# Nanobody variants against a probable 3-hydroxyacyl-CoA dehydrogenase

The target was a probable 3-hydroxyacyl-CoA dehydrogenase from Deinococcus radiodurans.

Target sequence: MKIKKAAVIGAGVMGAAIAAQLANAGIPVLLLDIVLPDKPDRNFLAKAGVERALKARPAAFMDNDRARLIEVGNLEDDLKKLKDVDWVLEAIIEKLDAKHDLWEKVEKVVKKTAIISSNSSGIPMHLQIEGRSEDFQRRFVGAHFFNPPRYLHLLEVIPTDKTDPQVVKDFSEFAEHTLGKGVVVANDVPGFVANRIGVYGIVRAMQHMEKYGLTPAEVDQLTGPALGRASSATFRTADLSGLDIISHVATDIGGVTPDDEDFTLTESFKNMVAGGILGDKSGSGFYKKTKDEKARPRFSTTCKPANTKTRARCACPPWTPRANLSPSATPCTPWKARKATSCAPP

Starting nanobody, numbered sequentially: EVQLVESGGGLVQPGGSLRLSCAASGERFSWMAMSWYRQAPGKGRELVALITSGGSTSYADSVKGRFTISRDNAKNTLYLQMNSLRPEDTAVYYCASPWKHDESGIWTEYWGQGTLVTVSS

Co-folded model of the target and the binder:
């Protein structure tokens, strides 16, 4: 089975970035989003998505000329063009009613041989296809990309009980050989395999932060570049992923395995999420980031009063001389670190 | 911009019926999926029923067979017929549509202000 042309529905951050990666691989892409009634350009959102991808840092396109492979359109005027695509990928709002509405529309026009996929990480694939024909359900498979899609190797392929095994094989071969992805086939349950492993690491780091009275920046120093890992360390990675998503996944796993303390969220984290402190998407998380400032640890994150309550810093133990986890955060520097375990302000 | 206004809530005895309405203003009602959510005291909002633009419906297990969602595209109105009401159906009911972007590109929903349904003797 060959995927010669694709459609991406939803031109937000992920959808535009996935369209760019498909264009990098030489695949023509139809990028669709809704019509905004107050904009004279009916393709405003899809165009804005391509423009965002052209300006992305790190670069979403290997060469900006690749954007010529992306045809922009909208869900009212251009949905019929799905009759010509071999793969449809949805990256719209994470709401079941939106996905049901979309799939009803797509089913009426899509090529009968096309693979149909959702990039959803939070809505089970089997719930999305309820009410669709058996033929549609057989061709439906989850395809979860990680942000940014060009640079993160992993792709989760999530079949339902209805997905044709040949579709899983064909799509996985395409993802591996054409998109250069490391494919993992995951179960259609909350907290897919890769999400589960990542959430475990973050939850354990939060528990250790509270146990030892460390700040997020001190933990990231110990778990990132100082240990030879990527520059996006544990809590920085949590802010990039979204604290509400982490909370949801950890809670779902805890519901399945209630005695597993490895997935027990700390009270300070629960309070952050309840207060709308959700990471980069909310402007703050374990780190505060504004348009005018580099990323900074959020000093109001509560672990212990002596360790985390202020804009000052805790002294970092001297085992790790330096790891640069962000431009403005260095180990044992300008956090005003004065004490390791009794920080009056971190 | 779409505005959603619910009506029809009130006090009803167990086993009774109510019909909720949601008047939609603005453009493209017939293009948009519509939903009813509810929020009981001390709980999060939960999806109760949805209807696609094409008229396909889906229901939460707790209300299947008792509630019916419908839409009248000529009147830009969404309905929820609630029969065989139980005390656990007591909640604020919200009309919603998932097709909103804010100016920064963050996806959100259009929401009504809600209408209170109380089921008690």
């Amino acid at each position: 089975m060959k995927i010669k042309k694709a459609a991406v529905i939803g031109a937000g951050v992920m959808g535009a970035a996935i369209a760019a990666q498909l264009a990098n691989a030489g695949i023509p892409v139809l990028l669709l989003d809704i019509v905004l009634p107050d904009k004279p350009d009916r393709n405003f959102l899809a165009k804005a998505g391509v423009e965002r991808a052209l300006k992305a840092r790190p670069a979403a396109f290997m060469d900006n000329d690749r954007a010529r492979l992306i045809e922009v359109g909208n869900l009212e005027d251009d949905l019929k063009k799905l009759k010509d695509v071999d793969w449809v990928l949805e990256a719209i709002i994470e709401k079941l009613d939106a996905k049901h509405d979309l799939w009803e529309k797509v089913e009426k026009v899509v090529k009968k041989t096309a693979i149909i996929s959702s990039n959803s990480s939070g809505i089970p694939m089997h719930l999305q296809i309820e009410g669709r024909s058996e033929d549609f359900q057989r061709r439906f498979v989850g395809a979860h990309f990680f942000n940014p899609p060009r640079y993160l190797h992993l792709l989760e392929v999530i079949p339902t009980d209805k997905t044709d095994p040949q579709v899983v094989k064909d799509f996985s071969e395409f993802a591996e050989h054409t998109l250069g992805k490391g494919v993992v086939v995951a179960n259609d349950v909350p907290g897919f395999v890769a999400n589960r492993i990542g959430v475990y690491g973050i939850v354990r780091a939060m528990q250790h932060m509270e146990k030892y009275g460390l700040t997020p920046a001190e933990v990231d120093q110990l778990t990132g570049p100082a240990l030879g890992r990527a520059s996006s360390a544990t809590f920085r990675t949590a802010d990039l992923s979204g604290l509400d998503i982490i909370s949801h996944v950890a809670t779902d796993i805890g519901g399945v395995t209630p005695d597993d303390e490895d997935f027990t969220l700390t009270e300070s984290f629960k309070n952050m999420v309840a207060g709308g402190i959700l990471g980069d998407k909310s402007g703050s998380g374990f780190y505060k980031k504004t348009k005018d400032e580099k990323a900074r640890p959020r000093f109001s994150t509560t672990c212990k009063p002596a360790n985390t309550k202020t804009r000052a810093r805790c002294a970092c133990p001297p085992w790790t001389p330096r790891a640069n986890l962000s431009p403005s955060a260095t180990p044992c520097t300008p956090w005003k670190a004065r004490k390791a375990t009794s920080c009056a302000p971190p | 911009e779409v505005q959603l206004v619910e009506s029809g809530g009130g006090l009803v005895q167990p086993g009774g019926s109510l019909r909720l309405s949601c008047a939609a203003s603005g453009e493209r009602f017939s293009w948009m999926a519509m939903s009813w959510y509810r929020q009981a005291p001390g709980k999060g909002r939960e999806l109760v029923a949805l209807i696609t633009s094409g008229g396909s419906t889906s229901y939460a297990d707790s209300v299947k067979g008792r509630f019916t969602i419908s839409r009248d595209n000529a009147k830009n109105t969404l309905y929820l017929q609630m029969n065989s009401l139980r005390p656990e159906d007591t909640a604020v009911y919200y009309c919603a549509s998932p097709w909103k972007h804010d100016e920064s590109g963050i996806w959100t929903e259009y929401w009504g202000q809600g209408t209170l349904v109380t089921v008690s003797s």

All structures were predicted, and every outcome was computed from them rather than measured.

## CDR1 and the CDR3 loop

The first mutant combined E27F in CDR1 with E109D in CDR3 and scored above the starting design. Binder E27 had no stable contact, while F27 grazed target P37. The shorter D109 lost the salt bridge that E109 had made with target K95. Elsewhere, binder E103 gained contacts with target F44 and R52, and binder G105 formed a backbone hydrogen bond with target V13. These gains may have outweighed the losses, but neither replacement could be credited alone. Both were carried forward.

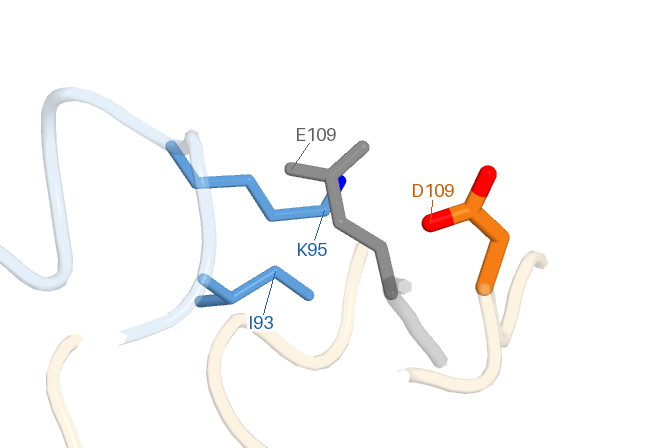
E109D near target I93 and K95, with the old binder overlaid on the new pose, the old side chain gray, the new one orange and target residues blue. Throughout, dashed lines are the polar contacts of just the one model drawn; some don't hold up in repeat predictions, and the text doesn't count them.

H101I, in CDR3, scored far below the best design so far. The histidine had hydrogen-bonded to target D33 and rested against D33 and L45, whereas the mutant could not be placed reliably. Isoleucine's side chain cannot donate a hydrogen bond, which probably left the aspartate without a partner.

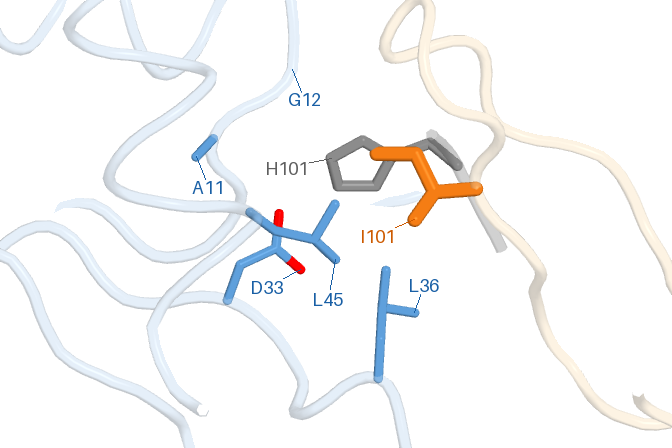
H101I beside target D33, L36 and L45.

By the score, the CDR3 replacement W107H was far inferior. Tryptophan had lain against target I92 and I93, and histidine gave no dependable binding mode. Its smaller, more polar ring was presumably a poor cover for these hydrophobic side chains.

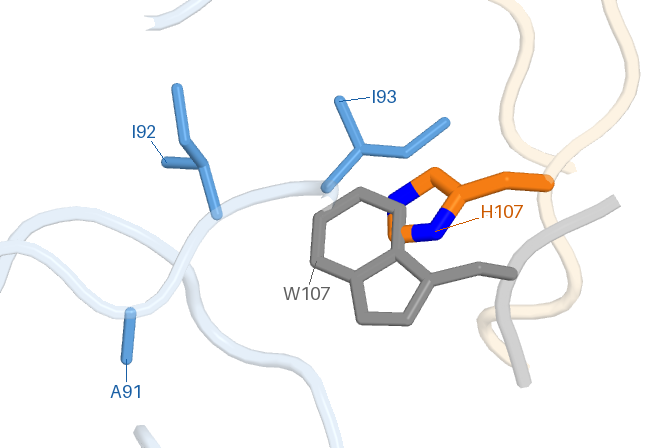
W107H next to target A91, I92 and I93.

## The CDR2 turn and central CDR3

G54Y, in CDR2, fell far below the best design so far in score. Glycine had only skimmed the target helix at D101 and E104, and with tyrosine the predicted complex became uncertain. A bulky ring may have crowded the helix, or the turn may have needed glycine's backbone freedom.

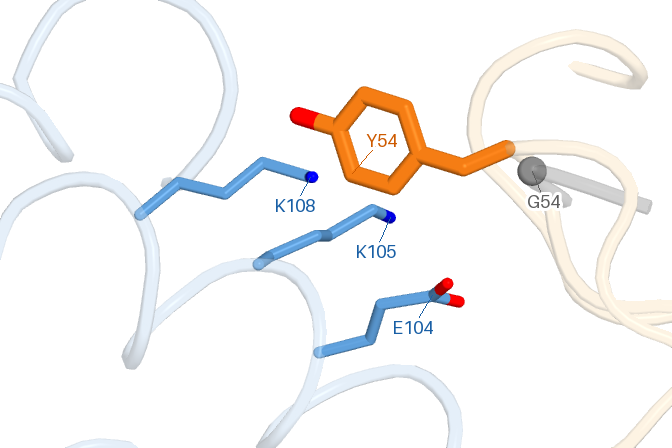
G54Y alongside target E104, K105 and K108.

The CDR3 mutant W99M was greatly inferior by the score. The indole had contacted the aliphatic target residues I34, L75 and I92, while the methionine mutant had no trustworthy placement. Hydrophobicity alone seemed insufficient here, perhaps because a flexible chain cannot reproduce a broad, rigid ring.

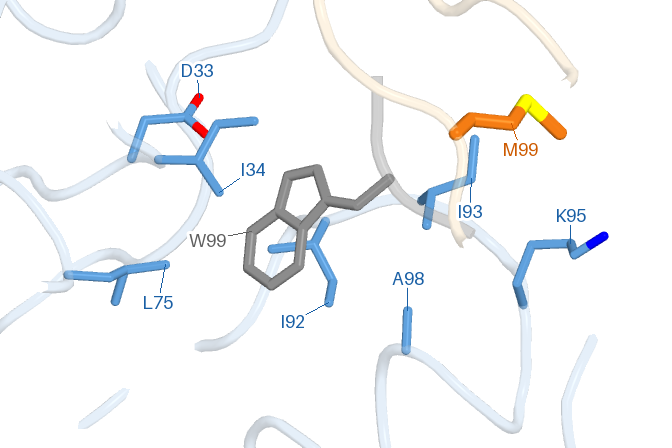
W99M among target I34, L75, I92 and I93.

G105A, also in CDR3, scored far below the best design so far. Glycine's backbone had hydrogen-bonded to that of target V13, and alanine left the complex poorly defined. At such close approach, even a methyl group could clash or alter the loop's shape.

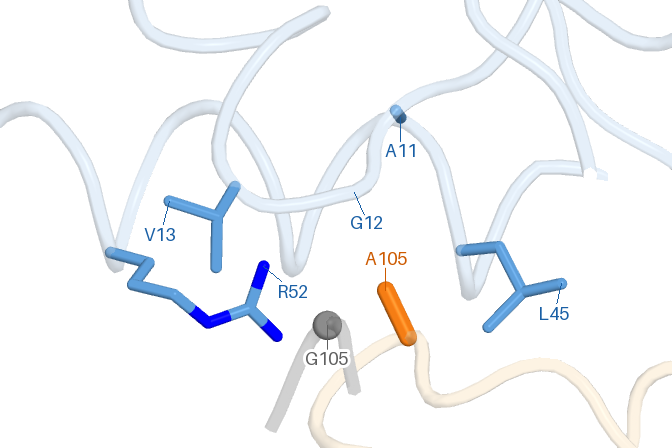
G105A near target A11, G12 and V13.

W107Y was superior by the score and became part of the best design so far. Tyrosine preserved the packing against target I92 and I93, while also touching target G12 and hydrogen-bonding to its backbone. Binder D109 gained a salt bridge with target K95. Taken with W107H, this suggested that the site favored a ring large enough to cover the isoleucines, with a polar tip able to reach the nearby backbone.

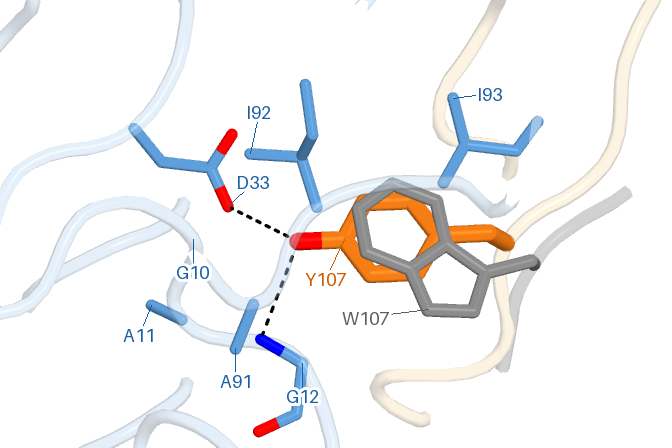
W107Y with target G12, A91, I92 and I93.

## The helix-facing surface and neighboring loops

Pairing L50W in CDR2 with W99Y in CDR3 left the score about level, and neither was kept. W50 retained leucine's contact with target D97 and extended to target H100. Binder W99 only brushed target I93 in the model of the best design so far, whereas Y99 lay against target L36. Binder K100 gained a salt bridge with target D33, but binder S35 lost its hydrogen bond to target D97. Gains and losses may have canceled.

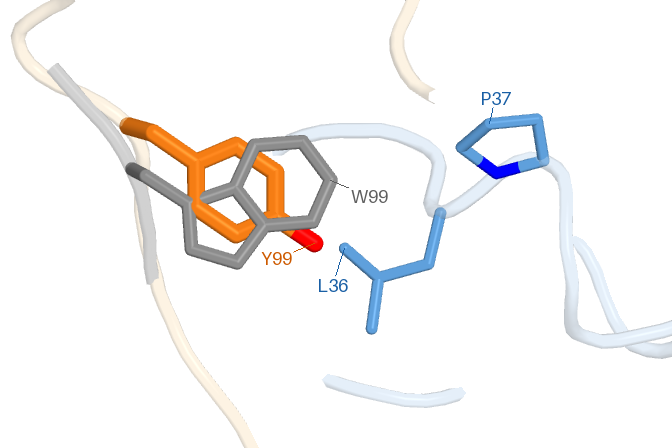
W99Y beside target L36 and P37.

A mutant carrying S58M in CDR2 and S104Y in CDR3 scored roughly on a par with the best design so far and was not retained. Methionine turned a glancing contact with target H100 into fuller packing, while binder E103 lost its packing against target F44. Binder position 104 hydrogen-bonded to target R52 through its backbone both before and after, which may explain why a different side chain was tolerated.

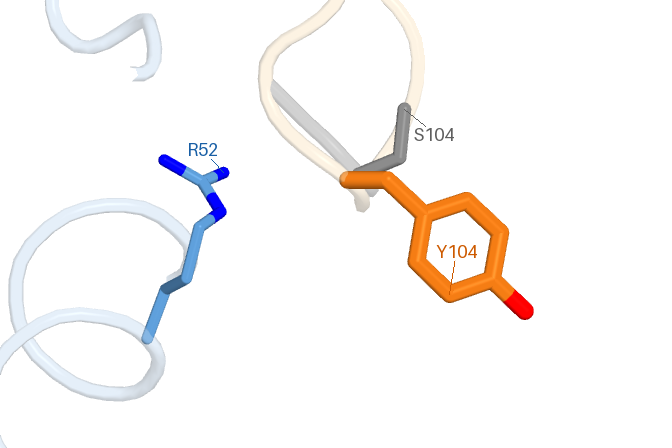
S104Y next to target R52.

L50W together with the CDR3 replacement T108W was inferior by the score. W50 again spanned target D97 and H100, and binder position 108 made only marginal contact with target I93 as either threonine or tryptophan. Binder S35 stopped packing against target D97, but binder Y37 and P98 gained contacts with target K95. The contacts did not clearly explain the decline.

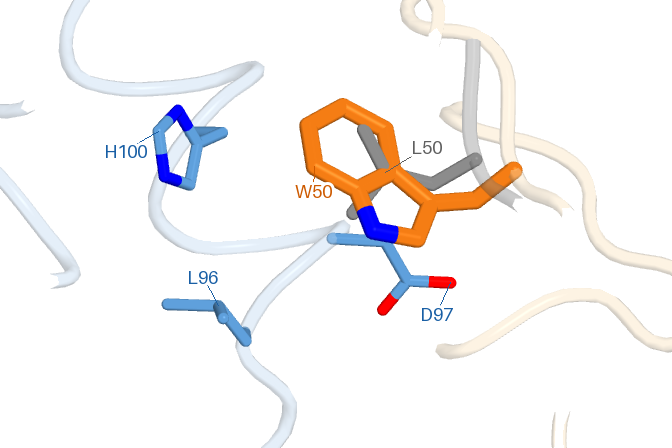
L50W near target L96, D97 and H100.

W31Y in CDR1, combined with L50F, scored above the best design so far, and both replacements were carried forward. Y31 kept tryptophan's packing against target E76 and its backbone hydrogen bond to target K105, but gave up target L75. F50 added target H100 to the existing D97 contact. Phenylalanine may have suited this helix face by offering a ring less bulky than tryptophan, although its effect was not separated from that of Y31.

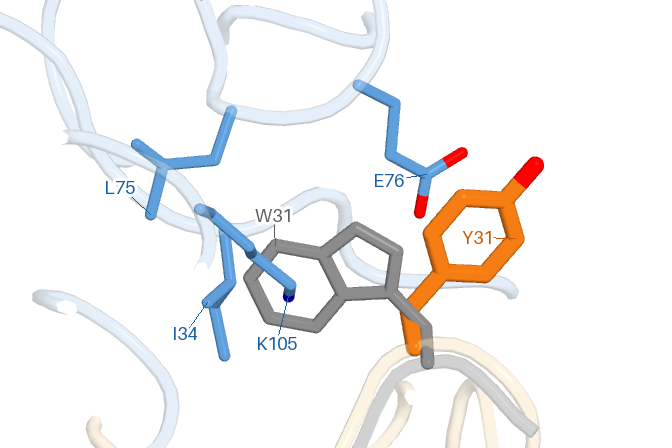
W31Y with target I34, L75, E76 and K105.

## Hydrogen-bonding positions across the CDRs

The combination of T52E in CDR2 and G105M in CDR3 was far inferior by the score. Binder T52 had contacted target H100 and D101 and hydrogen-bonded to target E104, while binder G105 had bonded to target V13. No reliable arrangement emerged for the mutant. Glutamate could have been repelled by the acidic helix, but G105A suggested that losing the glycine might suffice.

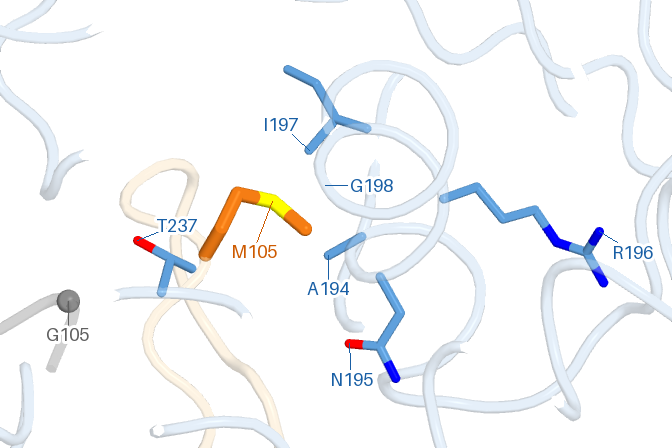
G105M with target N195, R196, I197 and T237, the old binder overlaid on the new pose.

Y31N in CDR1 with G105I scored far below the best design so far. The binder's position became too uncertain to tell whether the earlier contacts with target E76, K105 and V13 survived. Asparagine offered less packing surface than tyrosine, and branched isoleucine probably fitted the glycine site poorly. Their contributions could not be separated.

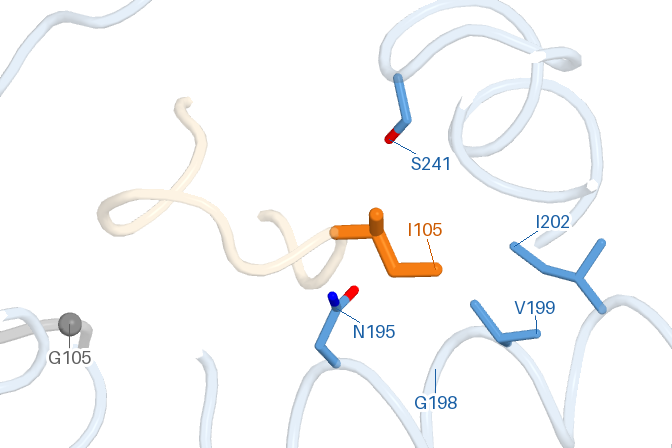
G105I with target N195, V199, I202 and S241, the old binder overlaid on the new pose.

The reversion F50L, paired with H101Y, proved far inferior by the score. L50 contacted target L96 and D97 but no longer H100. Y101 lost histidine's hydrogen bond to target D33 and its packing against D33 and L45, and merely grazed target D38. Binder W99 also lost contact with target L75 and I92. Since earlier designs had accommodated leucine and H101I had fared badly, loss of the histidine was the likelier cause.

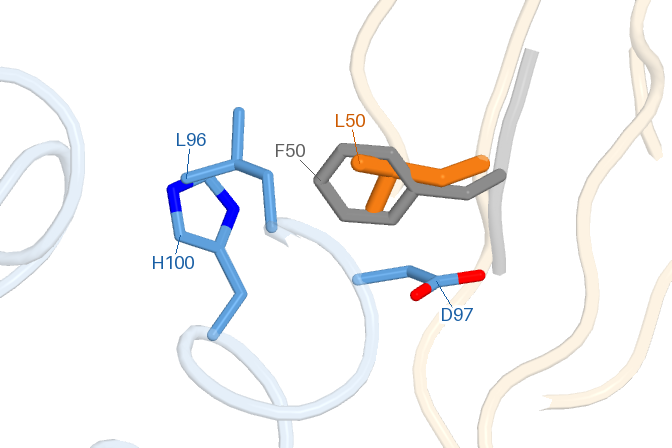
F50L beside target L96, D97 and H100.

## The complete interface

The best design overall carried E27F, W31Y, L50F, W107Y and E109D. It scored far above the start, and its interface was predicted with confidence.

Final sequence: EVQLVESGGGLVQPGGSLRLSCAASGFRFSYMAMSWYRQAPGKGRELVAFITSGGSTSYADSVKGRFTISRDNAKNTLYLQMNSLRPEDTAVYYCASPWKHDESGIYTDYWGQGTLVTVSS

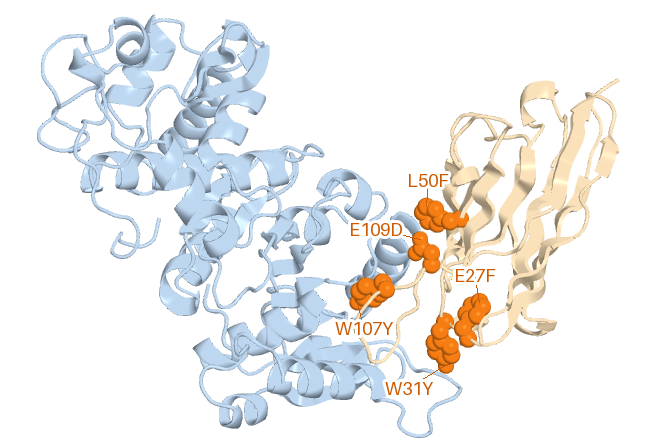
The final complex, with the target pale blue, the binder pale orange and side chains that differ from the start shown as orange spheres.

The predictions favored a CDR3 fitted closely to the target's loops. This meant an aromatic residue at binder position 99, where tryptophan met target I34, L75 and I92; histidine at 101 to bond with target D33; and glycine at 105 against the backbone of target V13. Tyrosine was preferred at binder position 107, covering target I92 and I93 and bonding to the target backbone, at A91 in the final model.

Along the acidic helix, the favored design used small hydroxyl side chains, binder S35, T52, S53 and S56, to bond with target D97, D101 and E104. Binder Y31 and F50 were favored as a pair, and binder R28 formed a salt bridge with target E76.

The predictions argued against any tested side chain at binder position 105, bulk at 54, methionine at 99, histidine at 107 and removal of H101. Extra packing near target H100 did not consistently improve predicted binding.